# Reading the interface of a minibinder against a sugar transporter subunit

A histidine sits on a loop of the target, between an arginine and a proline, offering a ring that can both pack and hydrogen bond. The target is a bacterial sugar ABC transporter ATP-binding protein, and the binder is a 91-residue minibinder. However plausible they seem, the structures and binding effects described here are all computed predictions, not measurements.

Target sequence: MNAPPVVQTKRLSRYFKGVVALNEVSVSISPGEVVGLVGDNGAGKSTLVKILAGDLEPSAGHVLVDGEEVHFRHPRDAKEKQIETIYQDLALCENLDIMENVFLGHESYRNPLLRLLDRRRMYRETNQLLEELAIRVPSTRELVMNLSGGQRQATALARVAKAGARLIILDEPTAALGVNETRNLLDLVMRFKEQGKTIIIISHEMRDVFEVTDRIIVLKRGELVADKLTSETDPDEIVRYIIRGRD

Starting binder sequence: GESAEARDRRFRLLREIIEAASRYGSDYYRQMNELADGEGEPDEELYRRTLRELEQIMKRSDDPADRAVLRRGYEYAAAEVNFYYRKLLRP

A model of the two together, with the target as the first chain:
Amino acid sequence: MNAPPVVQTKRLSRYFKGVVALNEVSVSISPGEVVGLVGDNGAGKSTLVKILAGDLEPSAGHVLVDGEEVHFRHPRDAKEKQIETIYQDLALCENLDIMENVFLGHESYRNPLLRLLDRRRMYRETNQLLEELAIRVPSTRELVMNLSGGQRQATALARVAKAGARLIILDEPTAALGVNETRNLLDLVMRFKEQGKTIIIISHEMRDVFEVTDRIIVLKRGELVADKLTSETDPDEIVRYIIRGRD
Amino acid sequence: GESAEARDRRFRLLREIIEAASRYGSDYYRQMNELADGEGEPDEELYRRTLRELEQIMKRSDDPADRAVLRRGYEYAAAEVNFYYRKLLRP
């Protein structure tokens, strides 16, 4: 018996003052997949991500996590299901160091906060985590304001890994990165996959999408217009779906 | 040394800071959905009140040992509240 999808939507819709942002979108994301979510501006990607992140309520349809229907009413509800979203505007504290950012977002009220403030242990654990992820930084005591864009992205990813995320949603993670930083980030995505993480990556860079994804989902005007194995398609076909839809 | 009572006080204050930020997360969810439906506007006064509440909790202890720890807790919580508020400004 196969494990249930990490997340599913069934006929998921969202309306906004006569505008249909999502129209009956049904998708399933399997454990351990890296799925590319593509489409032009206005295709519904942001709306879908916000619903899965617990930021926005659907107008109709269903969201299921591990085969069971959920009704998120707080971003914490999605995080309690181990769904973490990294938006293009990173939520890092620039005046705190890498370790302090990685431990941001305490997981449980039952843990003594005193242990979260055991700085020696936290630095050790952060160093171990970064080593496991092959992330190179000058020091985990470095302030985030002094990091490159790629190092900031890597720090955000380390934070969600430390939080125990099973599904990581990445919103345009390479958009502000140079060539070498992009390579390093995509390698990090592949390392998360090797650890059994499930990833949805939103990107308009077809080269990045085709490099790291197992499957590509295309949205157009709030509708699912393609769901292709990456190995069975090519960038030109995906771009045609983005431009023309199903036709 | 530091007494058990002092550590318990610090833990309770840190917990209050985290809970106040969590309550703002619920208000954020409500506001985000209202804005998406074309209703309301970001509630700046609630945002400012939340930050003031966090600061007041941080300041309830005069103990120098608590000050650094509570300051860090405040900074984490305020960053989360700021992140949510920024999202309301750009829904």

The binder's first helix lies against that histidine, H74, and the target loop from G54 to E57. Its third helix reaches target Y87, A91, L96 and E100. Each round edits the incumbent, the best design so far, and edits carry forward only when the variant replaces it.

## Round 1: F83->A

Following F83->A, how does the binder compare with the starting design? It is predicted to bind worse. Binder F83, on the third helix, rests against target Y87 and A91. Trimming the ring to a methyl group plausibly costs packing in this design, though the variant cannot be placed reliably enough to tell.

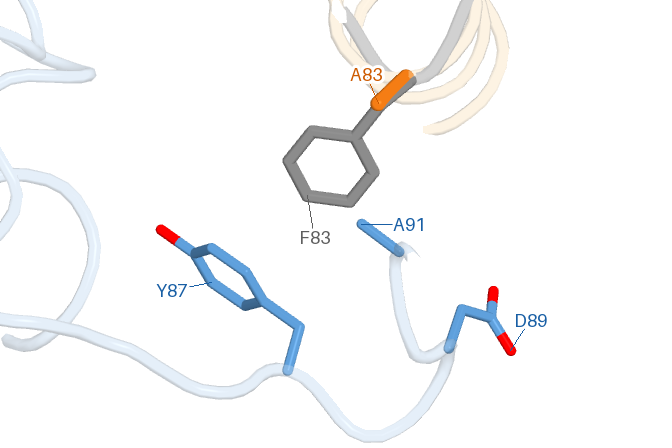
F83->A overlaid on the earlier pose, with the old side chain gray, the new one orange and target Y87, D89 and A91 blue. Dashes in these pictures mark polar contacts in a single prediction; the discussion ignores those that don't recur across predictions.

## Round 2: Y29->K and R72->T

What do Y29->K and R72->T do to affinity? Predicted affinity decreases. Binder Y29, on the first helix, lies between target G54 to L56 and F72 to H74. Binder R72, on the third, touches target L96 and forms a salt bridge with E100. The variant's placement is uncertain, and losing either the ring or the charge pair could be responsible.

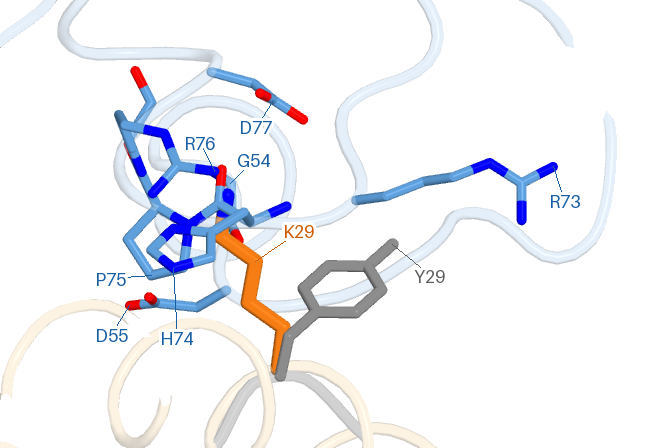
Y29->K overlaid on the earlier pose, near target G54, D55, R73 and H74.

## Round 3: F83->A and K87->R

Do F83->A and K87->R give the target a stronger partner? Yes, the prediction is a stronger one, and it becomes the incumbent. Binder A83 keeps only the contact with target A91. One turn along, R87 leans on target Y87 as the lysine does, but without the salt bridge to D55. The binder shifts, bringing its E75 against target L96 and its A79 against target C93.

Since F83->A alone loses, arginine makes the difference here, perhaps by favoring this new seating of the third helix.

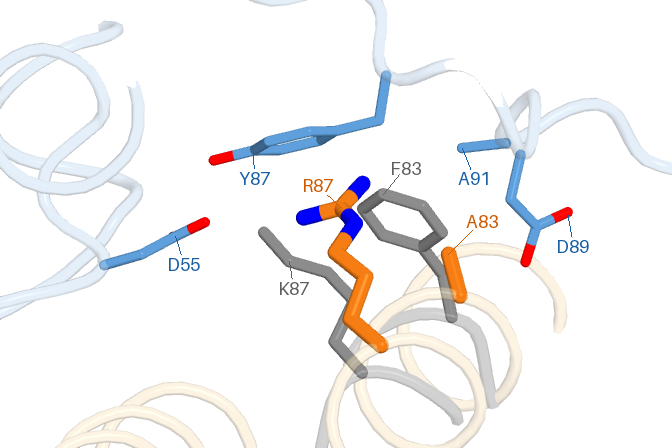
K87->R and F83->A beside target D55, Y87, D89 and A91.

## Round 4: E41->D and R87->K

Any binding penalty from E41->D and R87->K? Yes, a large predicted penalty. Binder E41 is a loop residue with no lasting target contact, whereas R87 lies against target Y87. The variant has no dependable placement. Together with round 1, this suggests that lysine's charge cannot stand in for arginine's flat guanidinium group, although E41->D may contribute.

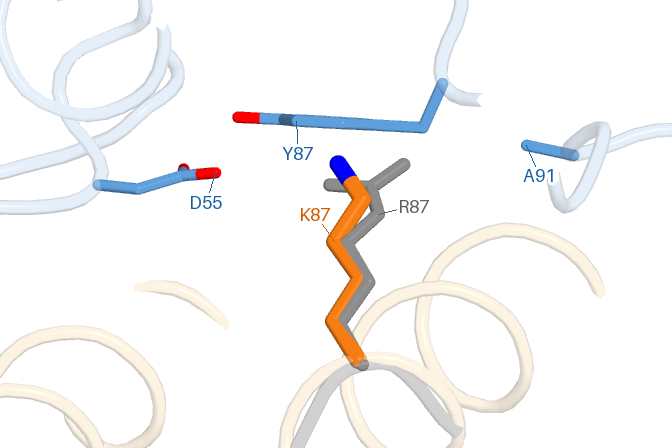
R87->K overlaid on the earlier pose, near target D55, Y87 and A91.

## Round 5: D37->L

After D37->L, how does binding compare with the incumbent's? It is modelled as worse. Binder D37, on the first helix, forms a salt bridge with target R14. Where the leucine settles is unclear, but it has no charge to offer the arginine, which probably explains the loss.

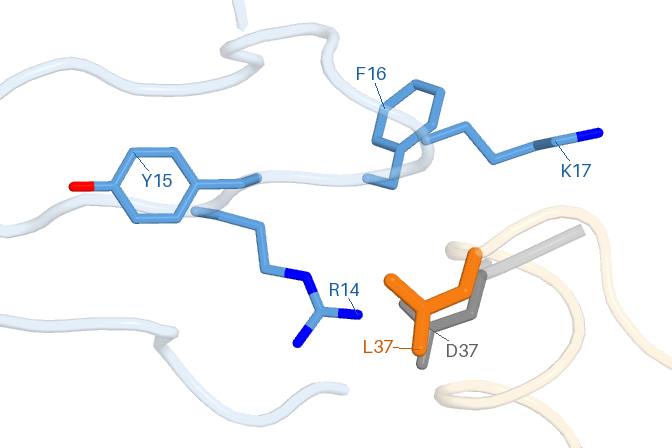
D37->L beside target R14, Y15, F16 and K17.

## Round 6: E80->P

How does E80->P affect affinity? Computed affinity falls sharply. Binder E80 pairs with target K79 from within the third helix. Proline removes that charge and also lacks the backbone hydrogen a helix needs. Either could matter, and no trustworthy complex emerges to distinguish them.

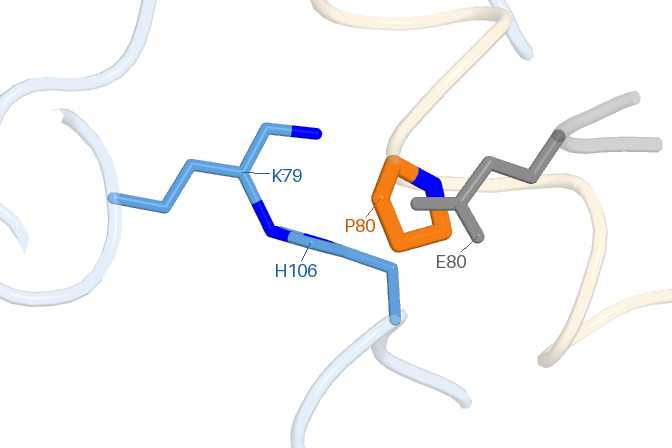
E80->P overlaid on the earlier pose, near target K79 and H106.

## Round 7: R87->Y

Does R87->Y make a stronger partner than the incumbent? No, a far weaker one is predicted. The binder's arginine lies against target Y87, while the tyrosine variant finds no convincing fit. With lysine also faring poorly, the position seems to favor a flat group and a positive charge together.

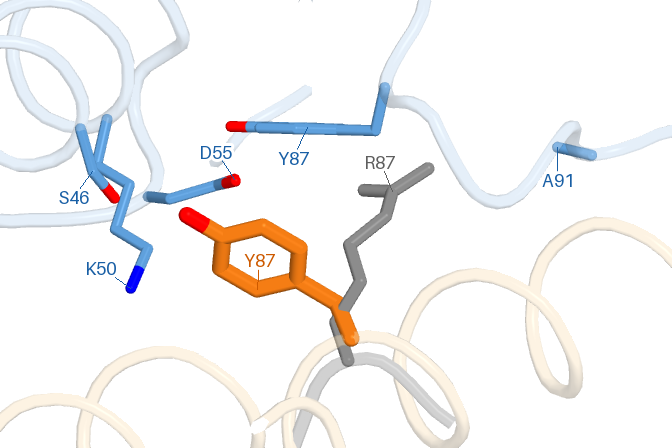
Binder R87->Y overlaid on the earlier pose, near target K50, D55 and Y87.

## Round 8: Y29->F and E39->D

Is there a binding cost to Y29->F and E39->D? None: they bring a large predicted gain, and both join the incumbent. Without its hydroxyl, binder residue 29 gives up a hydrogen bond to the backbone of target F72. The ring stays against target G54, D55, L56 and R73 and now also presses on E57 and F72. In the binder's loop, E39 only grazes target K17, while the shorter D39 forms a salt bridge with it.

A snugger ring and a better-placed charge are both plausible causes, and this round cannot separate them.

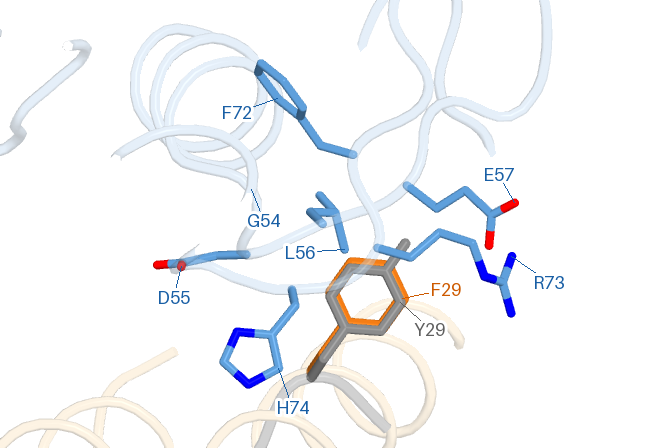
Y29->F among target G54 to E57 and F72 to H74.

## Round 9: D37->W

With D37->W, how does the binder measure up to the incumbent? It is expected to bind far worse. Binder D37 pairs with target R14 and touches F16. Tryptophan lies against target Y15 and F16, but the salt bridge disappears and the binder shifts. As with leucine, hydrophobic surface appears a poor trade for this charge pair.

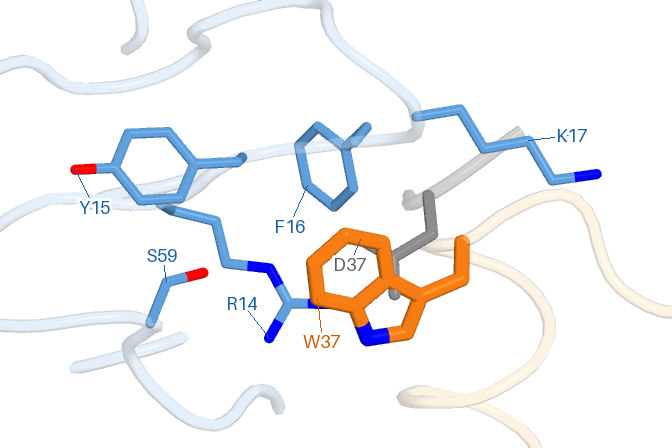
D37->W beside target R14, Y15, F16 and K17.

## Round 10: M32->Q and Y84->F

What is the effect of M32->Q and Y84->F on affinity? Modelled affinity decreases. Binder residue 32, on the first helix, still meets target K50, and residue 84, on the third, still meets target P75. One edit adds polarity and the other removes a hydroxyl, but the contacts do not explain the loss.

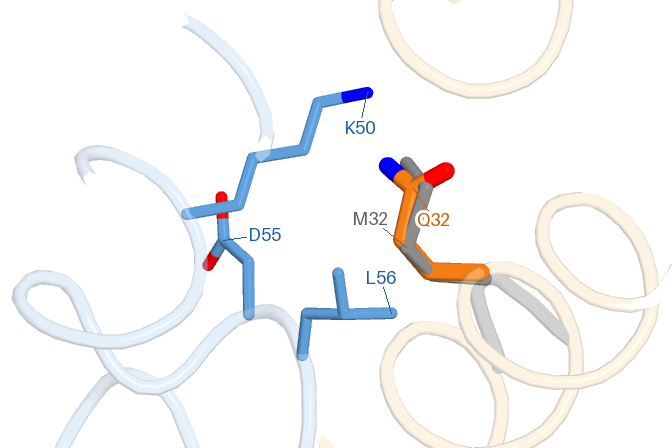
M32->Q beside target K50, D55 and L56.

## Round 11: A83->L and R90->P

Does the target gain a stronger partner from A83->L and R90->P? No, a weaker one by prediction. Binder L83 reaches target C93 as well as A91, while the loop proline loses R90's faint touch on target Q88. Binder V69 and Y76 gain contacts with target R115 and E100, respectively. However, binder E75 leaves target L96, and the salt bridges from binder E80 to target K79 and binder R86 to target D89 vanish.

These losses may outweigh the added packing, though neither edit can be singled out.

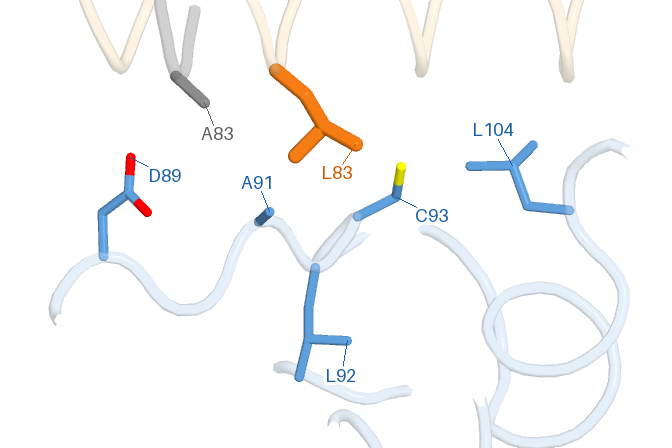
A83->L beside target D89, A91, L92 and C93.

## Round 12: A83->F and P91->F

Any penalty from A83->F and P91->F? None to speak of is predicted, and no bonus either, so the incumbent stays. Binder F83 extends beyond target A91 to Y87 and D89, while the binder's terminal residue skims target K50 either way.

Binder L14 gains contact with target L113, and binder M32 with target D55. Against that, binder E80 loses its salt bridge and R87 approaches the like-charged target K50. The gains and losses may cancel.

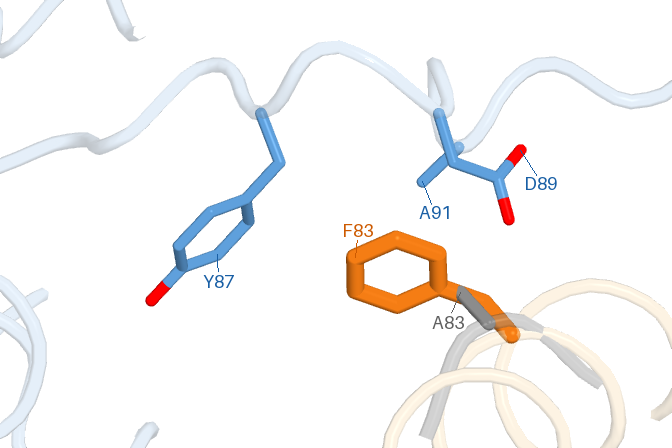
A83->F beside target Y87, D89 and A91.

## Round 13: Y28->S and A79->D

Following Y28->S and A79->D, how does the binder compare? It is predicted to bind far worse than the incumbent. Binder Y28, on the first helix, hydrogen bonds to target D55 and rests on P75, while binder A79 sits against target C93. The variant's position is unresolved. Serine is probably too short to do the tyrosine's work, and aspartate may force a charge into a close contact.

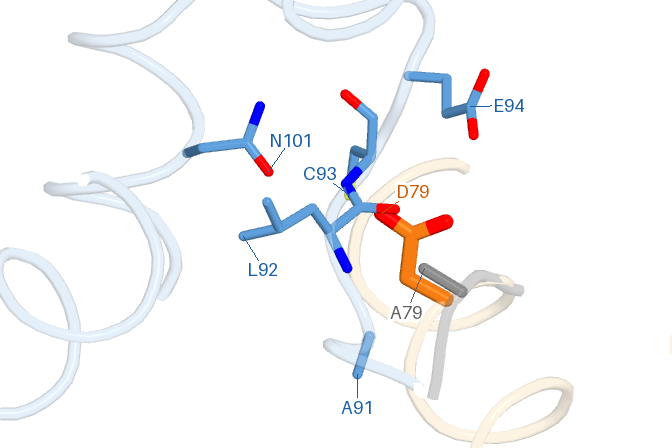
A79->D overlaid on the earlier pose, near target A91, L92, C93 and E94.

## Round 14: G25->H and A79->Y

What happens to affinity with G25->H and A79->Y? Predicted affinity drops steeply. Binder G25, on the first helix, brushes target H74 and P75, and binder A79 faces target C93. Both edits put rings where there is little or no side chain. Crowding at either site is a reasonable guess, with no reliable complex to confirm it.

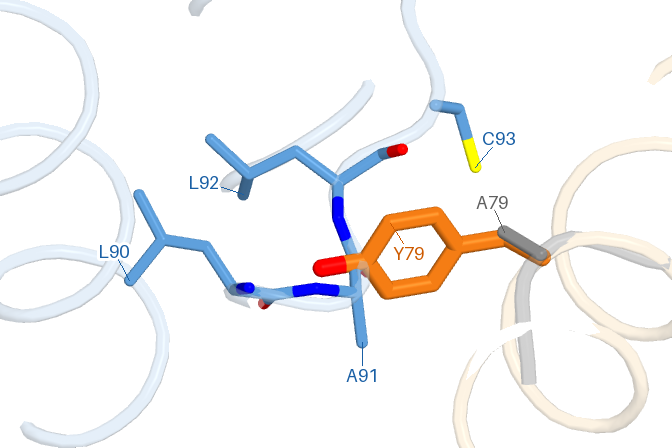
A79->Y overlaid on the earlier pose, near target L90 to C93.

## Round 15: S22->D

Does S22->D give the target a stronger partner? Yes, it is computed to be stronger and becomes the incumbent. Binder S22, on the first helix, hydrogen bonds to target R76 and, through its backbone, to H74. Aspartate keeps the backbone bond, adds a side-chain bond to H74 and forms a salt bridge with R76. The gain likely comes from placing an acid beside a positive charge and a hydrogen-bond donor.

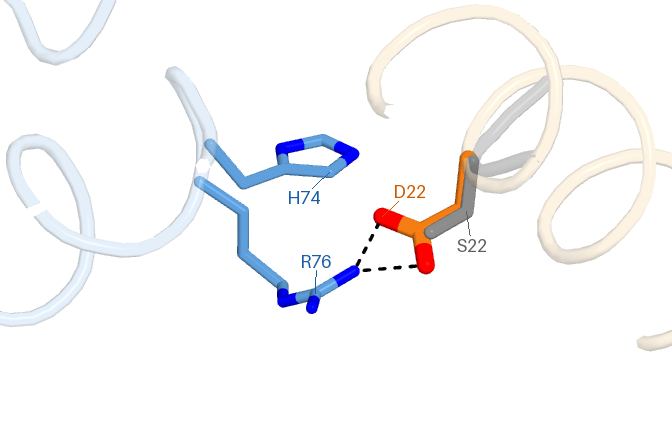
S22->D beside target H74 and R76.

## Round 16: N33->V and E80->Y

Do N33->V and E80->Y carry a binding penalty? Yes, a heavy one is predicted. Binder N33, on the first helix, touches target L56 and hydrogen bonds to R14 and the E57 backbone. Binder E80 pairs with target K79. The variant cannot be placed with confidence, but valine's side chain cannot hydrogen bond and tyrosine is uncharged, so either edit could hurt.

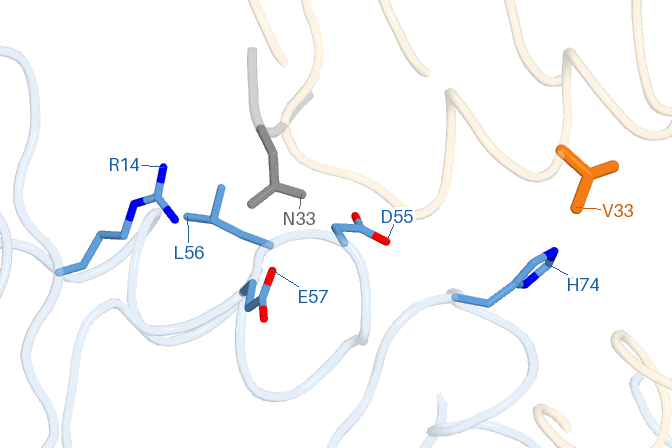
N33->V overlaid on the earlier pose, near target R14, L56 and E57.

## Round 17: F29->R

After F29->R, how does the binder compare with the incumbent? Its modelled binding is worse. Binder F29 covers target G54 to E57 and R73. Arginine still touches E57 and R73 and hydrogen bonds to the backbones of target G54 and F72, but loses the packing along G54 to L56. Elsewhere, binder R86 gains packing with target D89, and binder E75 loses it with target N95. The new bonds apparently do not repay the loss of the ring.

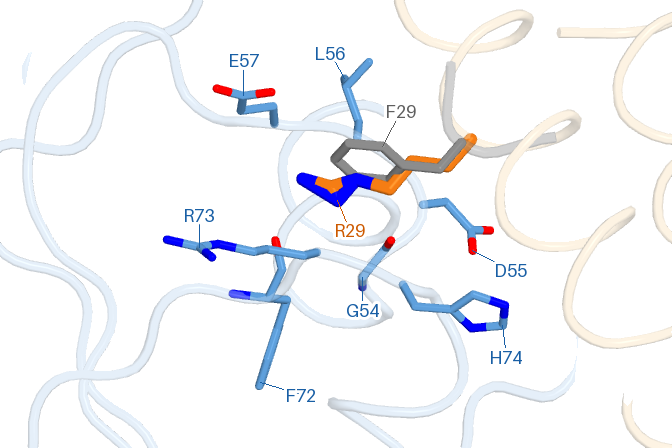
F29->R among target G54 to E57 and F72 to H74.

## The resulting design

The best design is the one from round 15. It carries S22->D, Y29->F, E39->D, F83->A and K87->R, and is predicted to bind far better than the start, with a confidently modelled interface.

Final sequence: GESAEARDRRFRLLREIIEAADRYGSDYFRQMNELADGDGEPDEELYRRTLRELEQIMKRSDDPADRAVLRRGYEYAAAEVNAYYRRLLRP

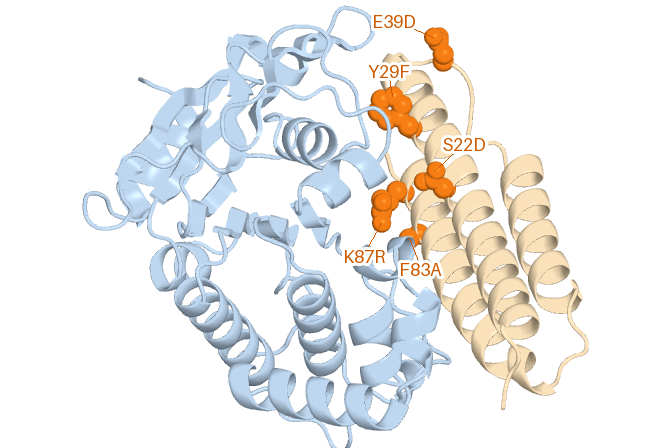
The whole final complex, with the target pale blue, the binder pale orange and side chains that differ from the start as orange spheres.

## What this target wants from a binder

On the binder's first helix, the predictions favor acids at 22 and 37, facing target R76 and R14, and an aromatic ring at 29 against the target's G54 to E57 loop. Phenylalanine there does best, in company with a loop aspartate at 39 that reaches target K17. Binder Y28 and N33 look worth keeping for their hydrogen bonds, though each is changed only alongside another edit.

On the third helix, the predictions favor arginine at 87 against target Y87, and probably glutamate at 80 opposite target K79. Binder position 83 depends on context: alanine loses beside K87 but serves well beside R87. Paired edits also hint that binder positions 25 and 79 should stay small.

The predictions disfavor trading salt bridges for hydrophobic bulk, putting a positive charge at 29 and placing proline within the third helix. Added contact alone is no assurance of a predicted gain, so judge each edit by what the whole interface keeps.